Mutating a minibinder against an EfeO-type cupredoxin-like protein

The target is an EfeO-type cupredoxin-like domain-containing protein from Methylophaga.

Target sequence: MGMTLIIATLISTAGSAEQVGESEPVVHNLSLTHHDFEDWTFTPRVNDTLAITNKSDVAHSIYITHPDGTVVNLDVQLPGETFTWTIPAAGDYRLQCWIHPIIRAEMTVSP

Starting binder sequence: SSEEIIEMLKRQVKNLIAKAKRFAAEETDPGIASFAKKIIRFAKDALDYVDENEDGDPYELIKILKYVKNILEGVIEKAEQ

Here is the predicted structure of the unmutated complex.
């Protein structure tokens, strides 16, 4: 809820026009299957959150390579679990599984 | 050779799984036992992938096995505390 900061001002009337170029952070739901993430139908922005649900019958462990090359691990994820990760910066990201290399998604986050 | 390294790592992972299973069976704290079982499930799924992809990139298989070994070692270390 800190992400609604942009709207933290009580200037509600003028804020309508200004919200066109800036929006509140969004939670995007992704499904992780045996072989892939489900079709990626959104364009993520900085401060958005990915909610990743393992809908397969195998365990996964997703790691996210950030634009600066650093890696963030999303711990072991059993079937049915949902993990979240909030996008910290603009740039190119890669999401992969430690034990299922065919699981791979790339995304570009605009400034 | 990479094949020899993979077989060595698979043996090490299987041994760690056996140790982690004994720990989970004896552990009375349900949260700790559940965590160990989660890691055991993860490690078994990783071994299945490696077995199904023997003809794949050997460096990917080594990376997978090293990661799984590290996670299992964490379980064993916690059990010894």
């Amino acid at each position: 809820m800190g992400m609604t900061l942009i709207i933290a001002t009580l200037i509600s009337t003028a804020g309508s026009a200004e919200q066109v170029g800036e929006s509140e952070p969004v939670v995007h739901n992704l499904s992780l299957t045996h072989h892939d993430f489900e079709d990626w139908t959104f364009t993520p922005r900085v401060n958005d959150t990915l909610a990743i649900t393992n809908k397969s019958d195998v365990a996964h462990s997703i790691y996210i390579t950030h634009p600066d090359g650093t890696v963030v691990n999303l711990d072991v994820q059993l079937p049915g679990e949902t993990f979240t990760w909030t996008i910290p910066a603009a740039g190119d990201y890669r999401l992969q599984c430690w034990i299922h290399p065919i699981i791979r998604a790339e995304m570009t986050v605009s400034p | 050779s990479s094949e020899e390294i993979i077989e060595m790592l698979k043996r090490q992972v299987k041994n760690l799984i056996a140790k982690a299973k004994r720990f989970a069976a004896e552990e009375t704290d349900p949260g700790i036992a559940s965590f160990a079982k989660k890691i055991i499930r993860f490690a078994k799924d990783a071994l299945d992938y490696v077995d199904e992809n023997e003809d794949g990139d050997p460096y990917e298989l080594i990376k997978i096995l090293k990661y799984v070994k590290n996670i299992l070692e964490g379980v064993i270390e916690k059990a010894e505390q």

Nothing here is measured in a laboratory: structures and outcomes alike are a model's predictions.

The first mutant carries Glu60→Met, in the binder's third helix, where the glutamate rests against target Pro101. Computed binding goes down, and the starting design remains the incumbent, the best design so far. The model cannot place the mutant reliably, so no contacts explain the loss. A greasier side chain beside this proline is evidently no automatic gain.

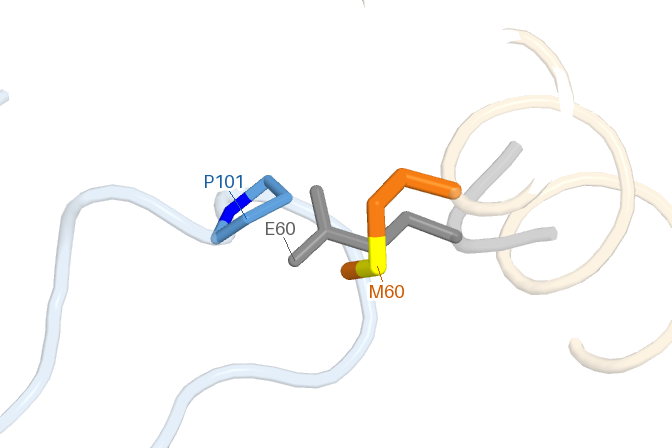
Binder Glu60→Met beside target Pro101, with the old side chain in gray, the new one in orange and the target in blue. These views use one predicted model apiece and draw its polar contacts as dashes; the description keeps to bonds found in a majority of the models.

The second mutant combines Lys38→Leu, Lys63→Met and Tyr67→Phe. Lys38, in helix 2, forms a salt bridge with target Glu81, lies against Val76 and Leu78, and hydrogen-bonds to the Val76 backbone. In helix 3, Lys63 and Tyr67 hydrogen-bond to target Tyr63 and Ser61 respectively, and both touch Trp98. Predicted affinity falls steeply, and no dependable complex emerges. Each mutation removes a bonding polar group, a plausible cause, although their shares cannot be separated.

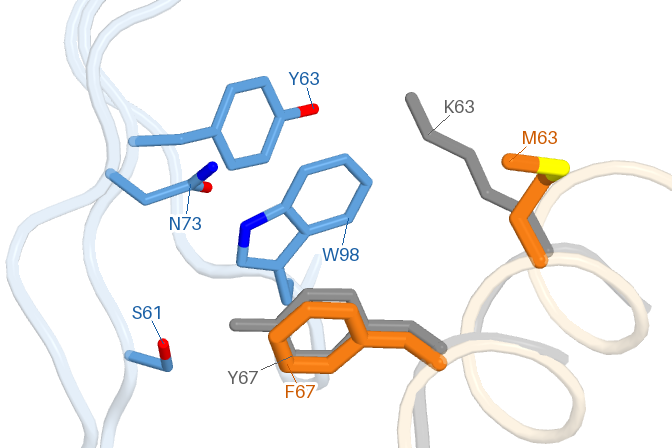
Tyr67→Phe and Lys63→Met, overlaid on the incumbent's pose, with target Ser61, Tyr63, Asn73 and Trp98.

Lys38→Met, Ile39→Phe and Asp45→Leu all fall in helix 2. Lys38 pairs with target Glu81, Ile39 touches target Val76, and Asp45 lies against target Val58 while hydrogen-bonding to the backbone of Ala59. By the model, this mutant is far less likely to bind, and its position on the target is uncertain. Methionine cannot keep the salt bridge, nor leucine the side-chain hydrogen bond, and either loss may contribute, as may the bulk of phenylalanine.

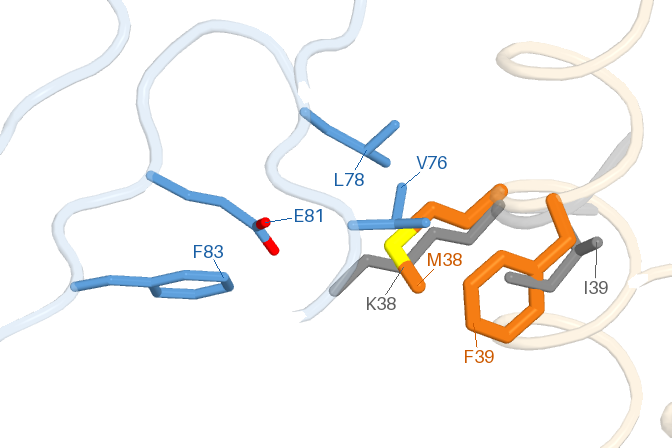
Lys38→Met and Ile39→Phe, overlaid on the incumbent's pose, with target Val76, Leu78, Glu81 and Phe83.

Tyr49→Glu replaces a ring late in helix 2 that leans on target His100 and Pro101. The predicted effect is positive, and the mutant becomes the incumbent. Glu49 keeps only the His100 contact, and binder Lys63 loses its hydrogen bond to target Tyr63, so the contacts alone do not explain the gain. Perhaps a carboxylate suits an edge of the target lined by His34, His35 and His100, since histidines can donate hydrogen bonds.

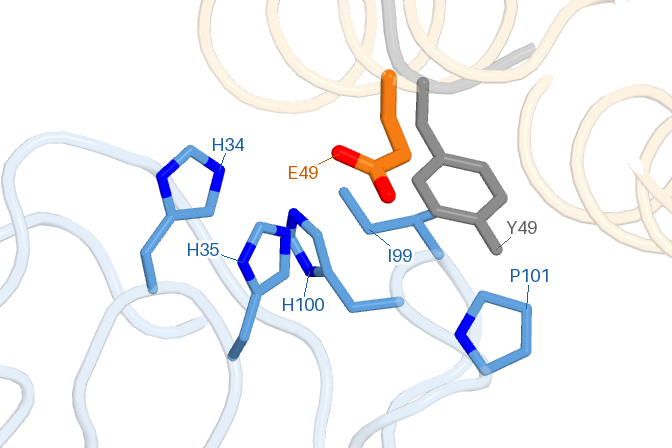
Tyr49→Glu among target His34, His35, Ile99, His100 and Pro101.

With Glu49 in place, Lys63→Trp alters a helix 3 residue that now rests only on target Trp98. Predicted affinity falls. The new tryptophan also meets Trp98, and binder Tyr67 gains a hydrogen bond to that same target residue, so the contacts offer no clear reason. The large indole may simply be harder to accommodate than a flexible lysine.

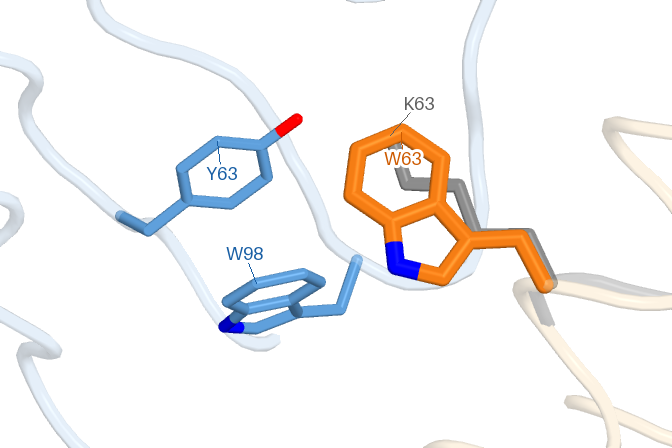
Binder Lys63→Trp near target Tyr63 and Trp98.

The next mutant joins Lys38→Met, Glu49→Asp and Glu60→Lys. Lys38 engages target Val76, Leu78 and Glu81, while the two glutamates touch target His100 and Pro101 respectively. Computed binding goes down sharply, leaving no trustworthy structure to inspect. Removal of the charge that pairs with Glu81 is one candidate cause, but the shortened acid at position 49 and the reversed charge at position 60 could also matter.

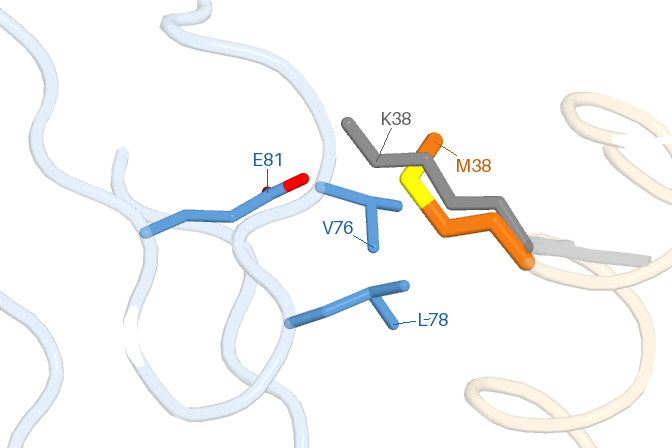
Lys38→Met, superimposed on the incumbent's pose, with target Val76, Leu78 and Glu81.

Lys38→Ser, Ile64→Trp and Tyr67→Leu span both contacting helices. Lys38 is the partner of target Glu81, Ile64 sits against target Ile99 and Pro101, and Tyr67 reaches target Ser61 and Trp98. The predicted effect is strongly negative, and the model settles on no convincing arrangement. Two side chains probably lose their polar links while the third crowds a target loop, but no single mutation can be blamed.

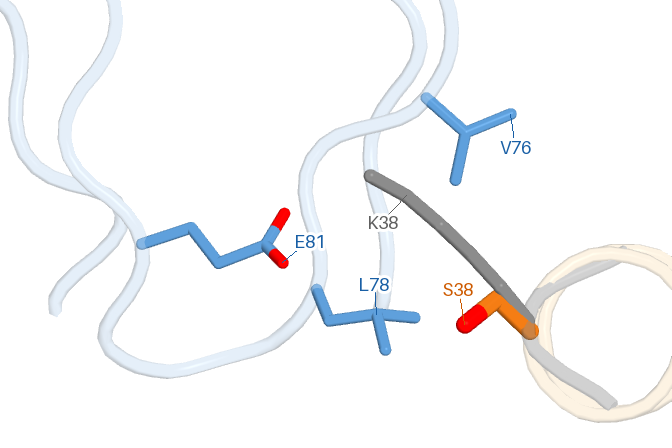
Lys38→Ser, superimposed on the incumbent's pose, with target Val76, Leu78 and Glu81.

Phe35→Arg changes a helix 2 residue that has no consistent contact with the target. Predicted affinity rises markedly, and Arg35 joins Glu49 in the incumbent. The arginine forms a salt bridge with target Asp75. Its long, positively charged side chain can engage a carboxylate for which a phenyl ring is a poor partner, and this extension of the interface is the likely source of the gain.

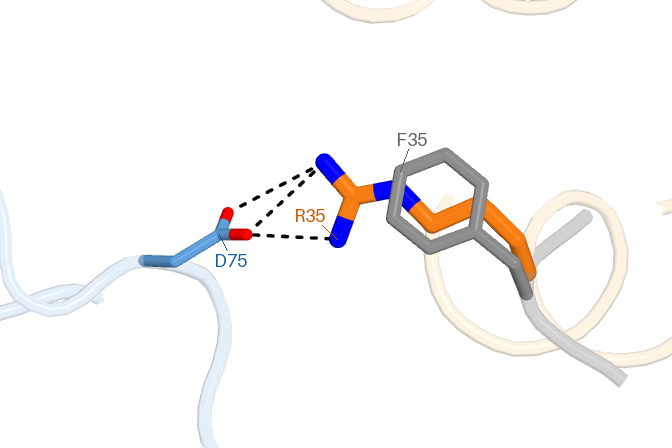
Phe35→Arg with target Asp75.

Arg41→Lys, Phe42→Leu and Ile71→Lys come together. In helix 2, Arg41 hydrogen-bonds to the backbone of target Asp57 and lies along Leu78 and Pro79, while Phe42 covers target Ala59, His60, Ser61, Val76 and Ile99. Ile71, in helix 3, only grazes target Asp75 and Val76. Computed binding goes up, and all three mutations are carried forward.

Lys41 keeps the arginine's contacts, Leu42 keeps those of the phenylalanine except Ser61, and Lys71 forms a salt bridge with Asp75. Elsewhere, binder Glu49 gains a hydrogen bond to target His35, and binder Tyr67 settles against target Ser61 and Ile99. The added charge pair and a closer fit around the smaller leucine are both plausible reasons, but neither is tested alone.

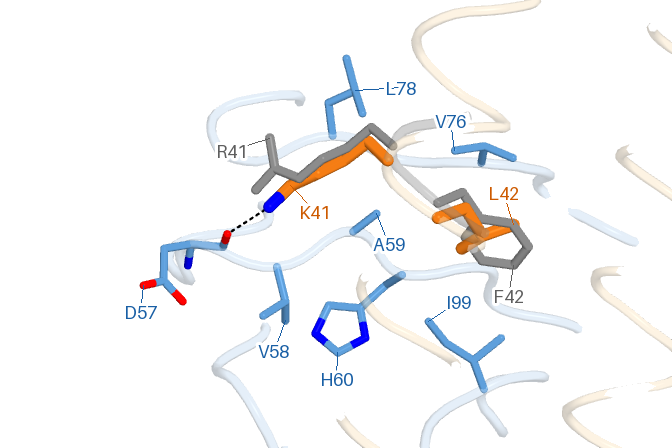
Phe42→Leu and Arg41→Lys with target Asp57, Val58, Ala59, His60, Val76, Leu78 and Ile99.

Ile64→Ala shortens the helix 3 side chain that meets target Ile99 and Pro101. Predicted affinity is essentially unchanged, and the incumbent keeps Ile64. Alanine still reaches Ile99, though not Pro101, and binder Leu42 picks up target Ser61. The full bulk of isoleucine appears dispensable here.

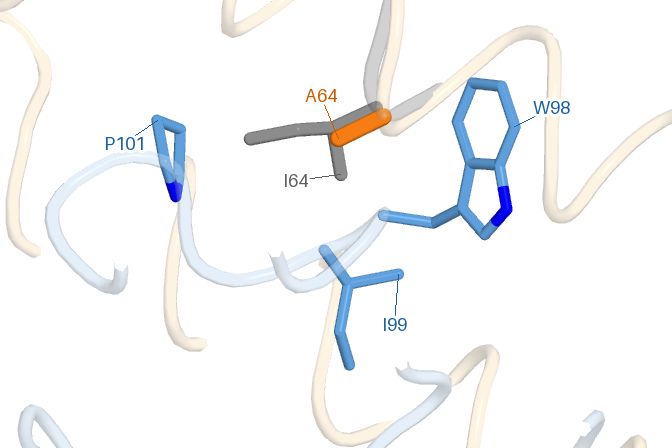
Ile64→Ala beside target Trp98, Ile99 and Pro101.

Another mutant carries Lys38→Met, Glu52→Lys and Tyr67→Ala. Lys38 still bridges to target Glu81, Glu52 in helix 2 just brushes target His35, and Tyr67 hydrogen-bonds to target Ser61 while lying against Trp98 and Ile99. The model finds this mutant much less likely to bind and gives it no reliable placement. Losing both the salt bridge and the tyrosine ring could account for that, and the part played by the charge reversal is unknown.

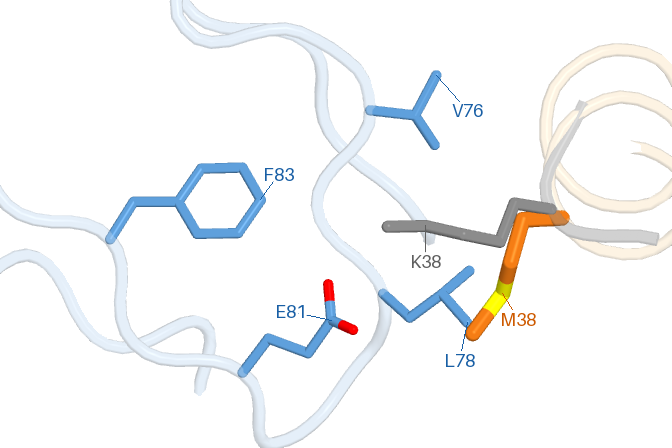
Lys38→Met, overlaid on the incumbent's pose, with target Val76, Leu78, Glu81 and Phe83.

Ile39→Phe, now on its own, puts a ring where the helix 2 isoleucine touches target Val76. The predicted effect is negative. Phenylalanine maintains that contact, but the salt bridge from binder Lys71 to target Asp75 disappears. The larger side chain may disturb its surroundings enough to separate a charge pair made by the neighbouring helix.

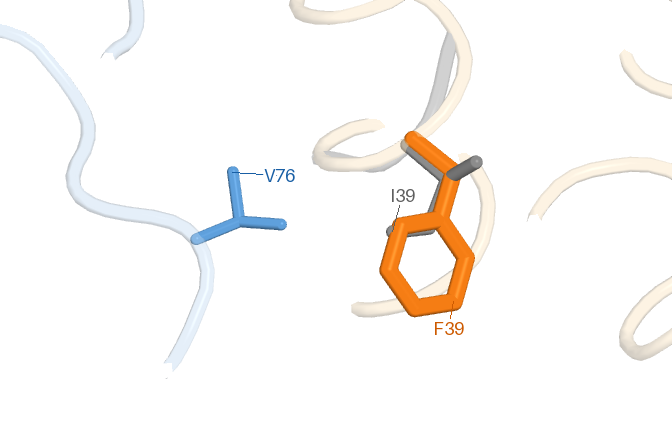
Ile39→Phe next to target Val76.

Tyr67→Glu exchanges the ring that contacts target Ser61, Trp98 and Ile99 for an acid. Computed binding goes down. Glu67 touches only Trp98, with no hydrogen bond to Ser61. Binder Leu42 gains a contact with that serine, but Ile39 parts from target Val76 and Lys71 loses its bridge to target Asp75. The tyrosine seems to steady nearby interactions as well as making its own.

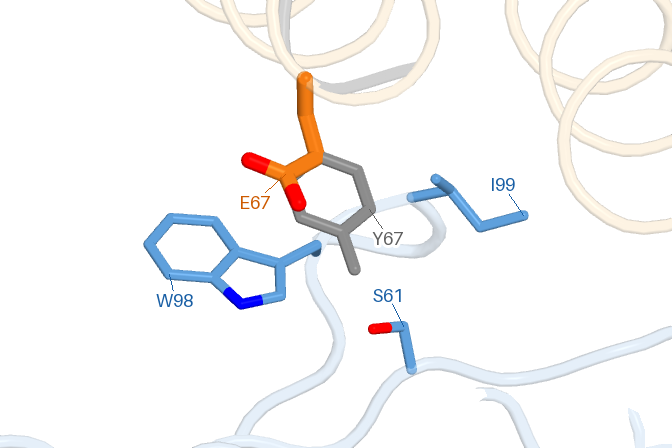
Tyr67→Glu with target Ser61, Trp98 and Ile99.

Ala46→Gly removes a methyl group in helix 2 that rests on target Ile99. By the model, the mutant is about as likely to bind as the incumbent, which stays. Glycine makes only a glancing contact with Ile99, suggesting that the methyl group contributes little by itself.

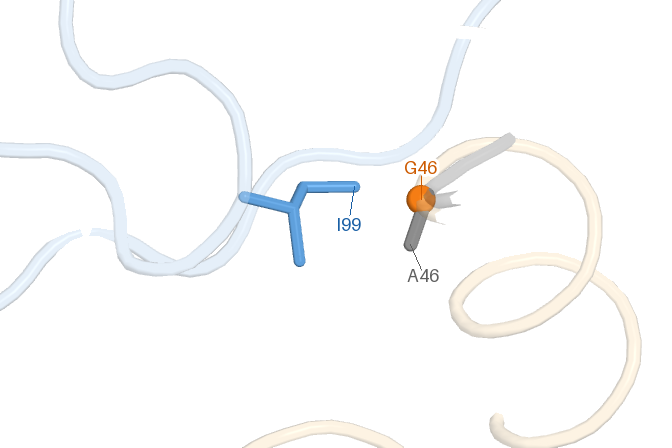
Ala46→Gly beside target Ile99.

Leu42→Gly removes the helix 2 side chain lying among target Ala59, His60, Val76 and Ile99. Predicted affinity falls a long way. Glycine scarcely reaches Ala59 and Ile99, and binder Ile39, Ala46 and Lys63 lose touch with target Val76, Ile99 and Trp98 respectively. Leucine probably acts as a central hydrophobic anchor that seats both helices, and the flexibility of glycine may also loosen helix 2.

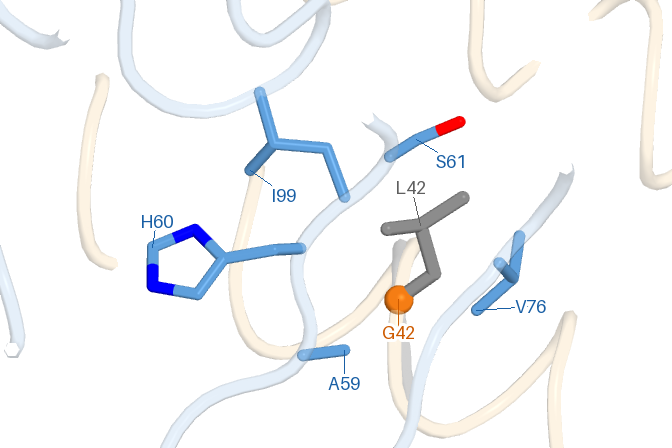
Leu42→Gly among target Ala59, His60, Ser61, Val76 and Ile99.

Ile64→Tyr returns to the helix 3 position facing target Ile99 and Pro101. The predicted effect is large and negative. The binder adopts a different pose, in which Tyr64 touches target Ala59 and Ile99 and hydrogen-bonds to the Ala59 backbone. Since alanine is tolerated here, the likely problem is size: the ring seems not to fit the original arrangement, and a new hydrogen bond does not make up for the shift.

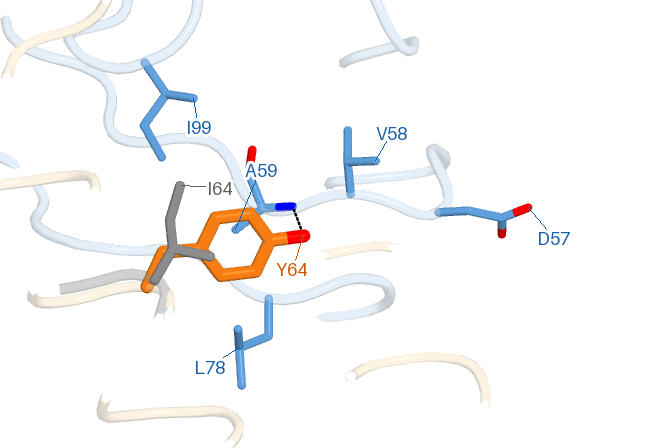
Ile64→Tyr, with the old binder overlaid on the new pose, near target Asp57, Val58, Ala59, Leu78 and Ile99.

Ala46→Arg places a long, charged side chain where alanine meets target Ile99. Computed binding goes down heavily, and the model offers no credible complex. Taken with the tolerance of glycine, this suggests that helix 2 passes too close to the target to admit arginine, whose charge would also be poorly suited to a hydrophobic neighbour.

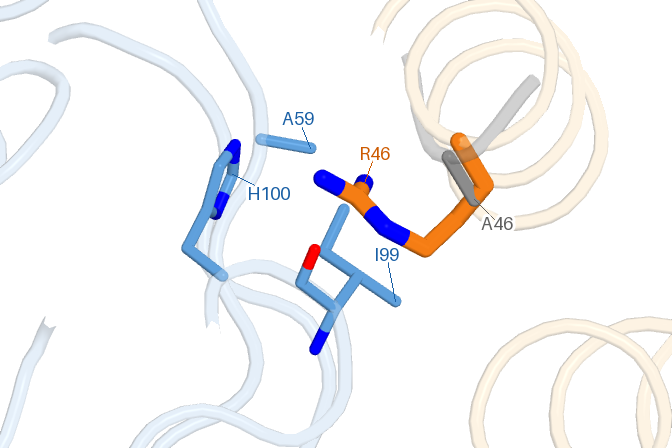
Ala46→Arg, superimposed on the incumbent's pose, with target Ala59, Ile99 and His100.

Tyr67→Ile substitutes a branched hydrocarbon for the ring that bonds to target Ser61 and leans on Trp98 and Ile99. This mutant is less likely to bind, by the model. As with glutamate, only the Trp98 contact survives at this position, Leu42 gains target Ser61, and Ile39 and Lys71 lose their links to target Val76 and Asp75. That an acid and a hydrocarbon behave so similarly points to tyrosine's combination of reach, flat ring and hydroxyl as the useful feature.

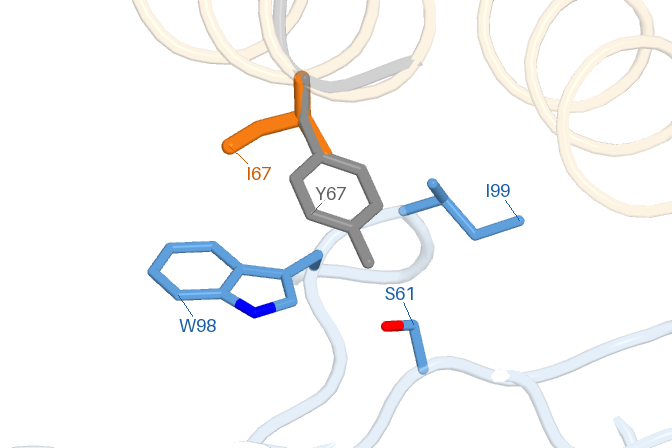
Tyr67→Ile with target Ser61, Trp98 and Ile99.

Lys63→Ala trims the helix 3 side chain lying on target Trp98. Computed binding holds roughly level, and the incumbent is retained. Ala63 has no lasting contact with the target, and binder Ile39 slips off target Val76. Both contacts therefore look expendable, and the earlier loss with tryptophan more plausibly reflects what it adds than the absence of lysine.

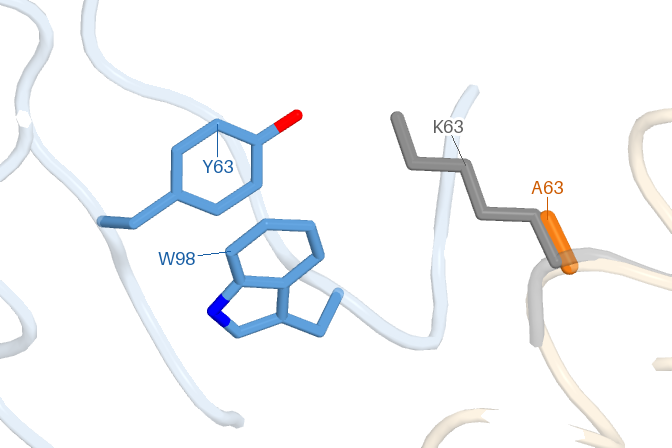
Binder Lys63→Ala near target Tyr63 and Trp98.

The best design overall carries Phe35→Arg, Arg41→Lys, Phe42→Leu, Tyr49→Glu and Ile71→Lys. Its computed binding is far better than that of the starting design, and its interface is predicted with confidence.

Final binder sequence: SSEEIIEMLKRQVKNLIAKAKRFAAEETDPGIASRAKKIIKLAKDALDEVDENEDGDPYELIKILKYVKNKLEGVIEKAEQ

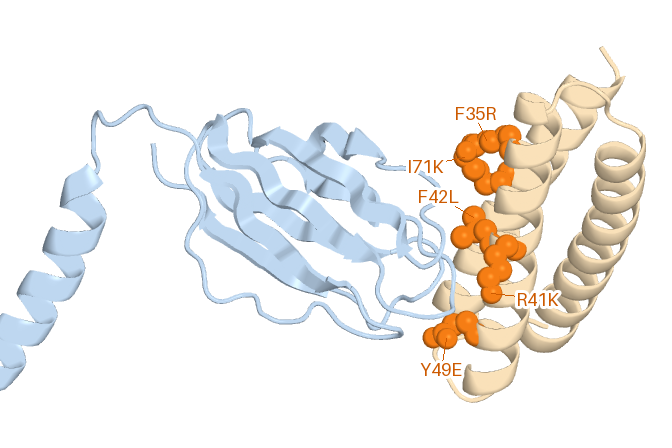
The whole final complex, with the target in pale blue, the binder in pale orange and the side chains that differ from the start as orange spheres.

Against this target, the predictions favor a hydrophobic centre bordered by matched polar groups. Binder position 42 needs a substantial nonpolar side chain, such as leucine, among target Ala59, His60, Val76 and Ile99. Position 67 does best with tyrosine, which hydrogen-bonds to target Ser61 and covers Trp98 and Ile99. Positive charge is favored opposite target Asp75, most clearly from Arg35 and possibly from Lys71. Binder Lys38, facing target Glu81, seems worth keeping, although it is only ever replaced alongside other residues. Glutamate is preferred to tyrosine at position 49, beside target His35 and His100, and the best design retains hydrogen bonds from Lys41 and Asp45 to the target backbone at Asp57 and Ala59.

The predictions disfavor emptying position 42, replacing Tyr67, exchanging several bonding polar residues for nonpolar ones, and putting methionine in place of Glu60. They also disfavor added bulk in the form of phenylalanine at binder position 39, arginine at 46, tryptophan at 63 or tyrosine at 64. The last three positions each accept a smaller residue with little predicted change, so where they face the target's loop from Trp98 to Pro101, leaving room appears to matter more than adding contact.